User: The target is general secretion pathway protein GspB, from a bacterium of the candidate phyla.
Target sequence: MILEVLVYSERASERLVFISGQKYVEGQRVDGKFVLEAITEEGALLSHEGQRLLLSPRLNPYRPAGRAR
Starting antibody Fv, numbered sequentially along its heavy (H:) and light (L:) chains: VH: QVQLQQSAAELARPGASVKMSCKASGYTFTSSIMHWIKQRPGQGLEWIGYIFPRIDHIEYNQKFRDKTTLTADKSSSTAYMQLSSLTSEDSAVYYCARDNFDTIKIDYWGQGTLVTVSA VL: QAVVTQESALTTSPGETVTLTCRSSTGAITTDDAVNWVQEKPDHLFTGLIGGTSNRMPGVPARFSGSLIGDKAALTITGAQTEDEAIYFCALHYAGQLVFGGGTKLTVL

Here is the predicted structure of the unmutated complex.
Amino acid sequence: MILEVLVYSERASERLVFISGQKYVEGQRVDGKFVLEAITEEGALLSHEGQRLLLSPRLNPYRPAGRAR
Amino acid sequence: QVQLQQSAAELARPGASVKMSCKASGYTFTSSIMHWIKQRPGQGLEWIGYIFPRIDHIEYNQKFRDKTTLTADKSSSTAYMQLSSLTSEDSAVYYCARDNFDTIKIDYWGQGTLVTVSA
Amino acid sequence: QAVVTQESALTTSPGETVTLTCRSSTGAITTDDAVNWVQEKPDHLFTGLIGGTSNRMPGVPARFSGSLIGDKAALTITGAQTEDEAIYFCALHYAGQLVFGGGTKLTVL
């Protein structure tokens, strides 16, 4: 699973992610098994069978360098 | 030896605000979610929301979004909840409770903070 | 908007097996959900018992077990003891929200 796009908003209805080419909103199931519990500024909170994880955005290798911290 | 120590009882007037605290010890504060929960006398539990300090993420129960503000101070391992525009419906005991994140266990609870709203 | 429903009260006797249930208005509780069971004893003493539907927390006696039964989550106390007299809440993790049931008052006589 690759988190490709992360759109965060204070309004829950405006939040979305793209994971491995598919669009998801909170409450939807990713890859037929992970529940998307929350979309956060730092990534997607996913759960499956009593386990939780944070899926972070990955850098696109064609992204221009130089995003200063 | 996880402990959640909550601040003292509050007596407030309608329309005021109160801010209560939940000081955590015995674990890494940022590794867990902190829930806030309301219990009115003789009634069950209502979930207010949570804060996840590792990523500064906050979720609210829609019912409480305009009533509550959740914050955390990572340096003191303390979570805070502010209640605004108090009414008699806000008279309750308020708890903080730890969710251990990885295995979704709500394992340790604070002793509660009593809020009494009276004219 | 989920509503979680529990028995309001149950009575059992020492040594008996009792099962408390937890039902969701949104449909069946499945392995995709996570259910916590929490015990309240007098003077607002809350203790987590079960998380992830079936996983006992450290230090919780083995007589407590969590499971799914049909469409519901269940807390089973095998060989109830007098100190098990308490209020038991289930909490359902649903779509990033936490929803408490109304609580079951268990009397052990």
């Amino acid at each position: 699973m690759i988190l490709e796009v992360l759109v965060y908003s204070e309004r829950a209805s405006e939040r979305l992610v793209f994971i491995s080419g598919q669009k998801y909103v909170e409450g939807q199931r990713v890859d037929g098994k992970f529940v998307l519990e929350a979309i956060t500024e730092e990534g997607a909170l996913l759960s499956h069978e009593g386990q939780r994880l944070l899926l972070s955005p990955r850098l696109n290798p064609y992204r221009p360098a130089g995003r200063a911290r | 030896q996880v402990q959640l120590q909550q601040s003292a009882a509050e007596l407030a007037r309608p329309g005021a605000s109160v801010k209560m605290s939940c000081k955590a010890s015995g674990y890494t504060f940022t590794s867990s979610i902190m829930h806030w929960i309301k219990q009115r006398p003789g009634q069950g539990l209502e979930w207010i929301g949570y804060i996840f300090p590792r990523i500064d993420h906050i979720e609210y129960n829609q019912k409480f979004r305009d009533k509550t503000t959740l914050t955390a101070d990572k340096s003191s391992s303390t979570a805070y909840m502010q209640l605004s525009s108090l009414t008699s419906e806000d008279s309750a005991v308020y708890y903080c409770a730890r969710d251990n994140f990885d295995t979704i266990k709500i394992d340790y609870w604070g002793q509660g903070t009593l809020v009494t709203v009276s004219a | 908007q989920a509503v979680v429903t529990q028995e309001s009260a149950l009575t059992t006797s020492p040594g008996e097996t009792v099962t408390l249930t937890c039902r969701s208005s949104t449909g069946a509780i499945t392995t995709d959900d996570a259910v916590n069971w929490v015990q309240e004893k007098p003077d607002h003493l809350f203790t987590g018992l079960i998380g992830g539907t079936s996983n006992r927390m450290p230090g919780v006696p083995a007589r407590f077990s969590g499971s799914l039964i049909g469409d519901k989550a269940a807390l089973t106390i095998t060989g109830a003891q007098t100190e098990d007299e308490a209020i038991y809440f289930c909490a359902l993790h649903y779509a990033g929200q936490l929803v408490f049931g109304g609580g079951t008052k268990l009397t052990v006589l």

Model: Every structure and binding effect here is a computed prediction, not a measurement.

User: Does H:I104E + L:G96Y improve binding?

Model: No, predicted binding is far worse. H:Ile104 rests against target Gly50, Gln51 and Arg52, while L:Gly96 grazes target Glu37. The candidate cannot be placed reliably. Added charge or added bulk could be responsible.

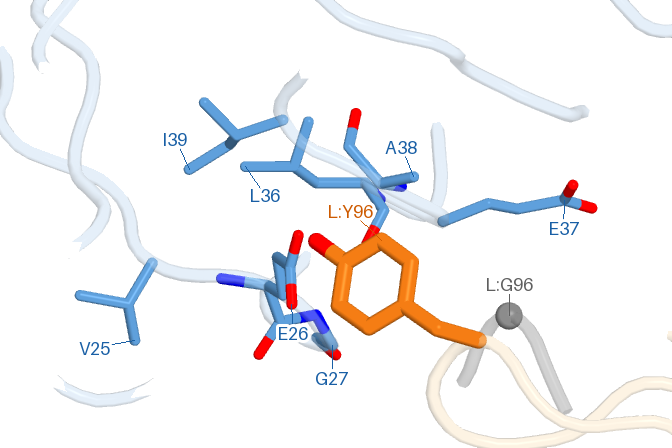
L:G96Y on the reference pose near target Glu37, with the old side chain gray, the new orange and the target blue. Here and below, any dashes link polar atoms that lie close in one sampled model; some don't hold up in repeat predictions, and the text doesn't count them.

User: Is H:I104N an upgrade over the reference, our best design so far?

Model: No, it's a large predicted downgrade. No dependable pose emerges even with this uncharged replacement, suggesting that isoleucine's branched shape matters against target Gly50 to Arg52.

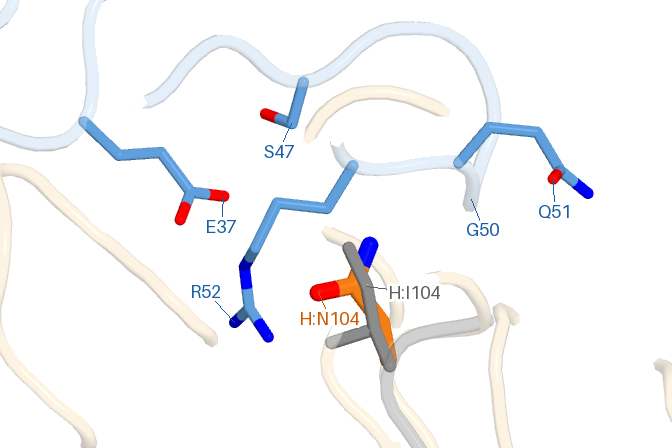
H:I104N on the reference pose beside target Gly50, Gln51 and Arg52.

User: If I introduce L:G52Y, does binding go down?

Model: No, it's predicted to hold steady. The CDR-L2 glycine only brushes target Gly50, whereas tyrosine lies against Glu49 and Gly50. However, H:Phe101 and H:Asp102 lose their backbone hydrogen bonds to target Arg52, perhaps cancelling the gain. The reference stays.

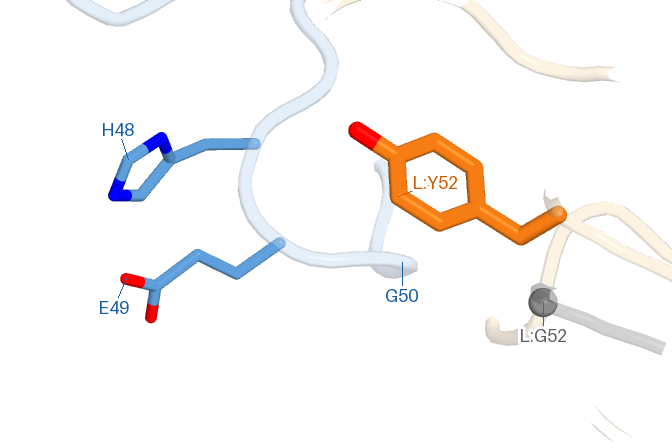
L:G52Y beside target His48, Glu49 and Gly50.

User: Does H:I55Q + H:H57T improve binding?

Model: No, modelled binding is much worse. In CDR-H2, H:Ile55 covers target Thr40, Glu42 and Leu54, and H:His57 leans on Thr40. The candidate's placement is uncertain. Lost nonpolar packing is plausible, but neither substitution can be singled out.

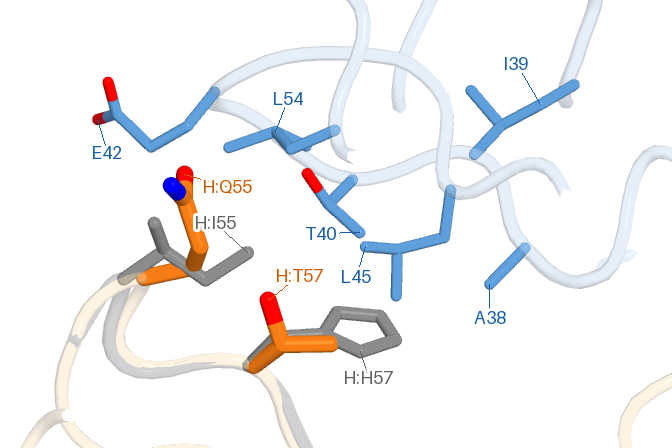
H:I55Q + H:H57T on the reference pose near target Thr40, Glu42 and Leu54.

User: Is H:D102F an upgrade?

Model: No, it's a predicted downgrade. H:Asp102 in CDR-H3 forms a backbone-to-backbone hydrogen bond with target Arg52, and the candidate has no trustworthy pose. Phenylalanine could make that bond too, so aspartate may help through its charge or by shaping the loop.

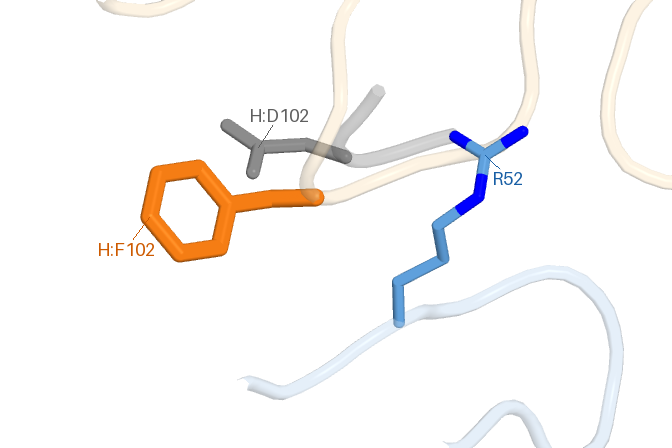
H:D102F beside target Arg52.

User: With H:D99H + H:D102P, does binding go down?

Model: Yes, it's predicted to drop, and the pose is unresolved. Histidine gives up the negative charge behind H:Asp99's salt bridge to target Arg52. Proline restricts the backbone where H:Asp102 bonds to that same arginine. Either could hurt.

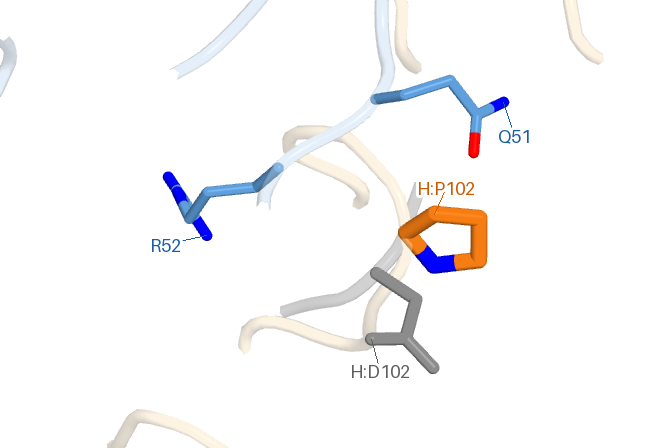
H:D102P on the reference pose near target Gln51 and Arg52.

User: Does L:H93N + L:A95V improve binding?

Model: Yes, predicted binding improves, and this becomes the reference. In CDR-L3, L:His93 only skims target Arg52, and L:Ala95 skims Gly27 and Glu37. Now L:Asn93 hydrogen-bonds to target Glu37 and L:Val95 packs against Val35: an amide suits the acid, and a branched hydrocarbon suits the valine.

H:Ile104 and L:Asp32 also gain hydrogen bonds to the target backbone at Gly50 and Glu49 respectively, while H:Glu59 loses its salt bridge to target Arg15. The credit belongs to the pair.

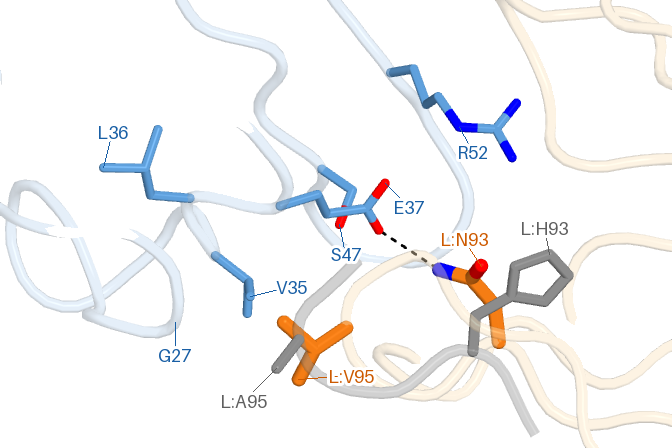
L:H93N + L:A95V near target Val35, Glu37 and Arg52.

User: Is H:I106Q + L:T31E an upgrade?

Model: No, it's a steep predicted downgrade, with no reliable pose. H:Ile106 has no stable target contact but may support CDR-H3. L:Thr31 sits against target Glu49, where another acid could be repelled. This candidate cannot separate those effects.

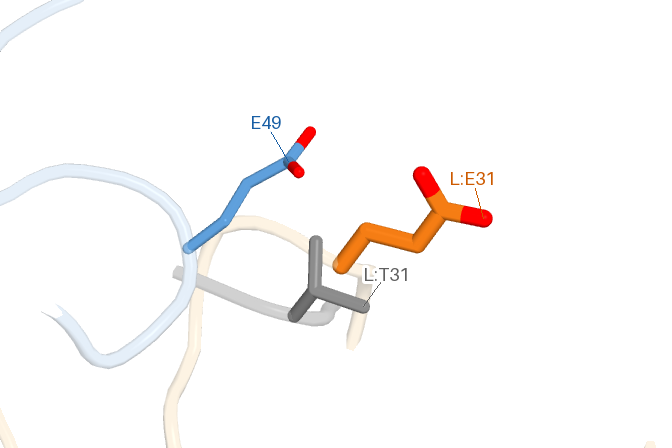
L:T31E on the reference pose beside target Glu49.

User: If I introduce H:I33D + L:V95N, does binding go down?

Model: Yes, it falls sharply in the prediction. H:Ile33 in CDR-H1 grazes target Arg52, and L:Val95 packs against target Val35. The candidate has no convincing placement, although an acid near arginine might look attractive. Either polar replacement could disturb nonpolar packing.

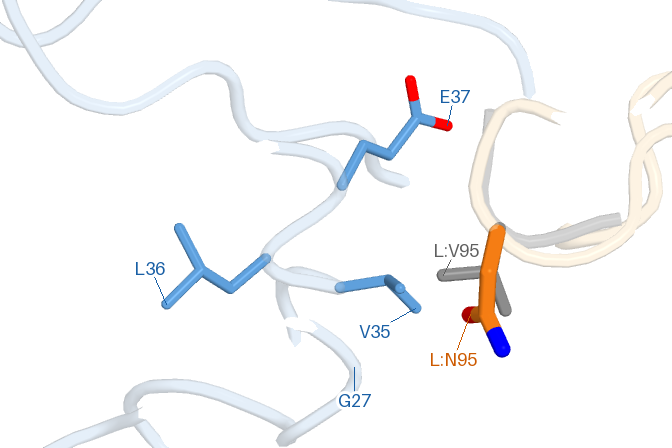
L:V95N on the reference pose near target Val35 and Glu37.

User: Does H:I104T + L:A34I improve binding?

Model: No, it's predicted to be roughly neutral, so the reference stays. Like isoleucine, H:Thr104 packs against target Gly50 and Arg52 and bonds to Gly50's backbone, and it also meets Gln51. Threonine shares isoleucine's branching near the backbone, possibly why it fits. L:Ala34 brushes target Gly50, and L:Ile34 adds only glancing contact with Glu37 and Ser47.

Elsewhere, contacts are traded: H:Glu59's salt bridge to target Arg15 returns and the light chain gains packing on target Val35 and Glu26, but its Glu49 contacts and H:Phe101's hydrogen bond disappear.

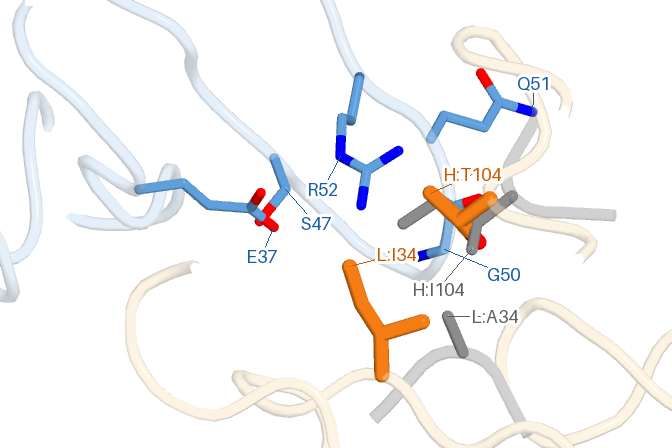
H:I104T + L:A34I near target Glu37, Ser47, Gly50 and Arg52.

User: Is H:F101A an upgrade?

Model: No, it's a major predicted downgrade. H:Phe101 packs against target Leu45, Arg52 and Leu53, while alanine keeps only the backbone hydrogen bond to Arg52. H:Ile33 and H:His57 gain packing on target Arg52 and Ala38 respectively, but apparently cannot replace the ring's broad nonpolar surface.

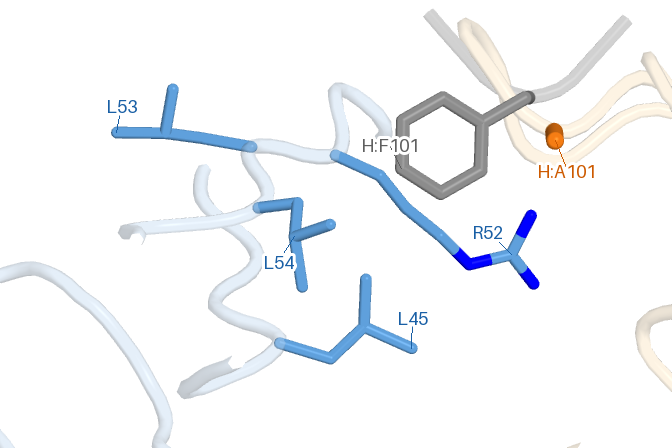
H:F101A beside target Leu45, Arg52, Leu53 and Leu54.

User: With H:I55R, does binding go down?

Model: Yes, predicted binding drops heavily, and the pose is uncertain. Arginine might seem a partner for target Glu42, but H:Ile55 also packs against Thr40 and Leu54. Together with the earlier glutamine candidate, this suggests the site prefers a compact nonpolar side chain.

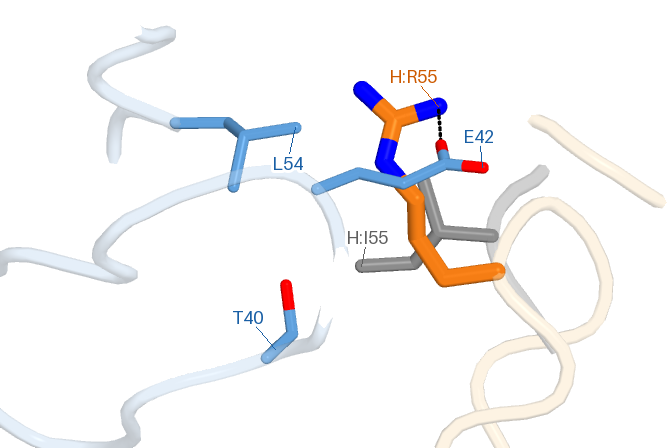
H:I55R on the reference pose near target Thr40, Glu42 and Leu54.

User: Does H:R54K improve binding?

Model: Yes, it's predicted to, and the candidate becomes the reference. H:Arg54 in CDR-H2 hardly reaches target Leu54, and lysine makes no lasting contact, so the benefit looks indirect. H:Phe52 now packs against target Leu45, and L:Thr31 gains a backbone-to-backbone hydrogen bond with target Gly50 as H:Ile104 loses its own. The slimmer side chain may let the loops settle differently.

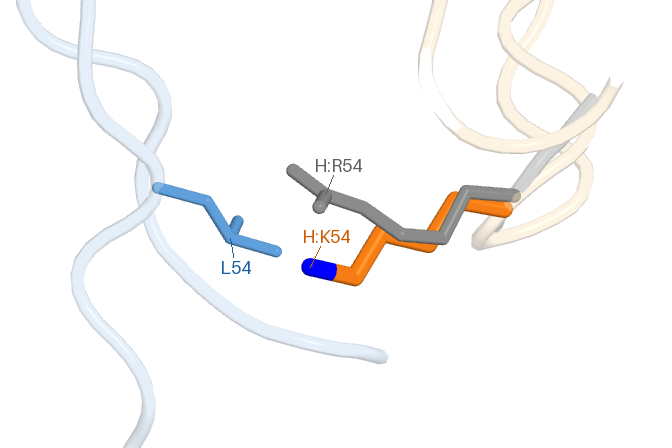
H:R54K near target Leu54.

User: Is L:M57I an upgrade?

Model: No, it's a predicted downgrade. Neither residue at this CDR-L2 position holds a target contact, so the contacts don't explain the loss.

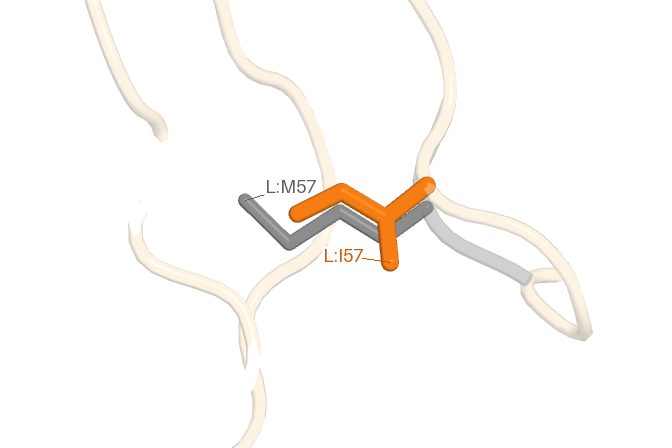
L:M57I, with no target residue close enough to draw.

User: If I introduce L:T31E alone, does binding go down?

Model: Yes, it's expected to drop. Glutamate still lies against target Glu49 but loses threonine's backbone hydrogen bond with Gly50. Repulsion between the acids may shift CDR-L1, consistent with the earlier candidate carrying this substitution.

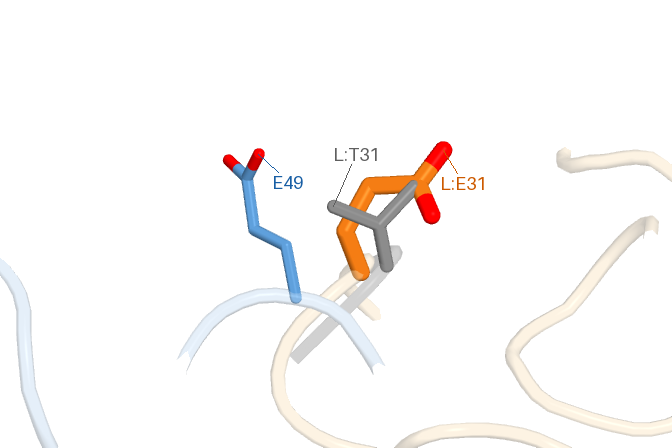
L:T31E beside target Glu49.

User: Does H:F101Y + L:V95A improve binding?

Model: No, predicted binding is far worse. Tyrosine keeps phenylalanine's contacts with target Leu45 and Arg52 and adds a hydrogen bond to Leu54's backbone, but loses the packing on Leu53. L:Ala95 merely grazes target Val35, where valine packs.

H:Phe52's packing and L:Thr31's backbone bond also vanish, although H:Ile33 and H:His57 gain packing and H:Ile104 regains its bond to target Gly50. Lost nonpolar contact may outweigh the new bonds, but neither substitution can be blamed alone.

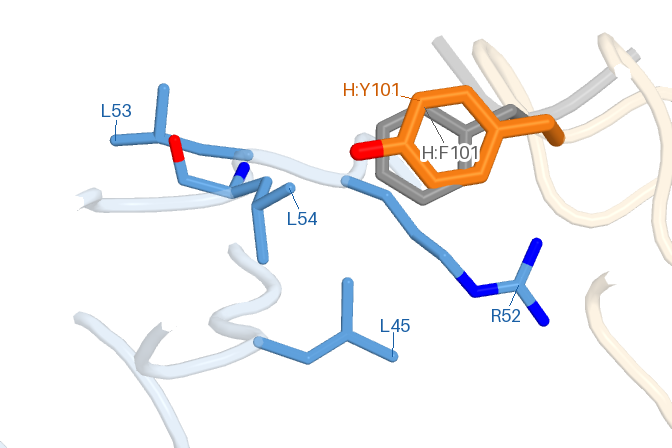
H:F101Y beside target Leu45, Arg52, Leu53 and Leu54.

User: Which design is best overall, and what does this target want?

Model: The best carries L:H93N + L:A95V + H:R54K. It is predicted to bind far better than the start, with moderate confidence in the modelled interface.
Final sequence: VH: QVQLQQSAAELARPGASVKMSCKASGYTFTSSIMHWIKQRPGQGLEWIGYIFPKIDHIEYNQKFRDKTTLTADKSSSTAYMQLSSLTSEDSAVYYCARDNFDTIKIDYWGQGTLVTVSA VL: QAVVTQESALTTSPGETVTLTCRSSTGAITTDDAVNWVQEKPDHLFTGLIGGTSNRMPGVPARFSGSLIGDKAALTITGAQTEDEAIYFCALNYVGQLVFGGGTKLTVL

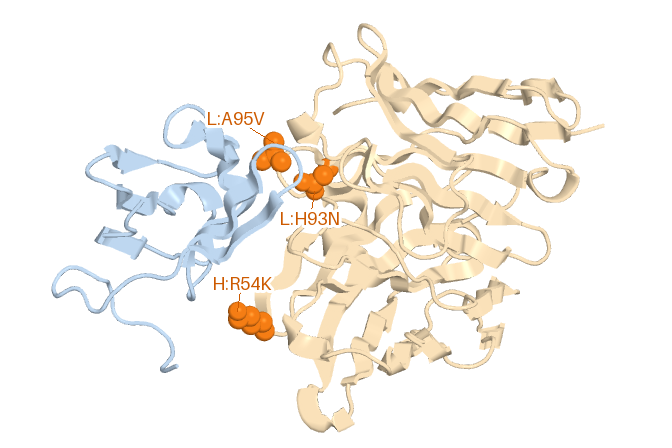
The final complex, with the target pale blue, the binder pale orange and the changed side chains as orange spheres.

The predictions favor a CDR-H3 built around target Arg52: H:Asp99 for the salt bridge, H:Asp102 for backbone pairing, and H:Phe101 for packing that extends to target Leu45 and Leu53. H:104 appears to want branching near the backbone, with isoleucine retained and threonine tolerated in a paired substitution.

In CDR-H2, they favor nonpolar H:Ile55 against target Thr40, Glu42 and Leu54, flanked by the rings of H:Phe52 and H:His57, and lysine over arginine at H:54.

In the light chain, they favor the pairing of L:Asn93, hydrogen-bonding to target Glu37 and Arg52, with L:Val95 against target Val35. Small, uncharged L:Thr31 suits the target's Glu49–Gly50 loop, while L:Asp32 supplies a salt bridge to target Arg29.

They disfavor removing the H:Phe101 ring, arginine at H:55, asparagine at H:104, phenylalanine at H:102, isoleucine at L:57 and an acid at L:31. Extra contacts are no sure predicted gain when existing packing or backbone bonds are lost.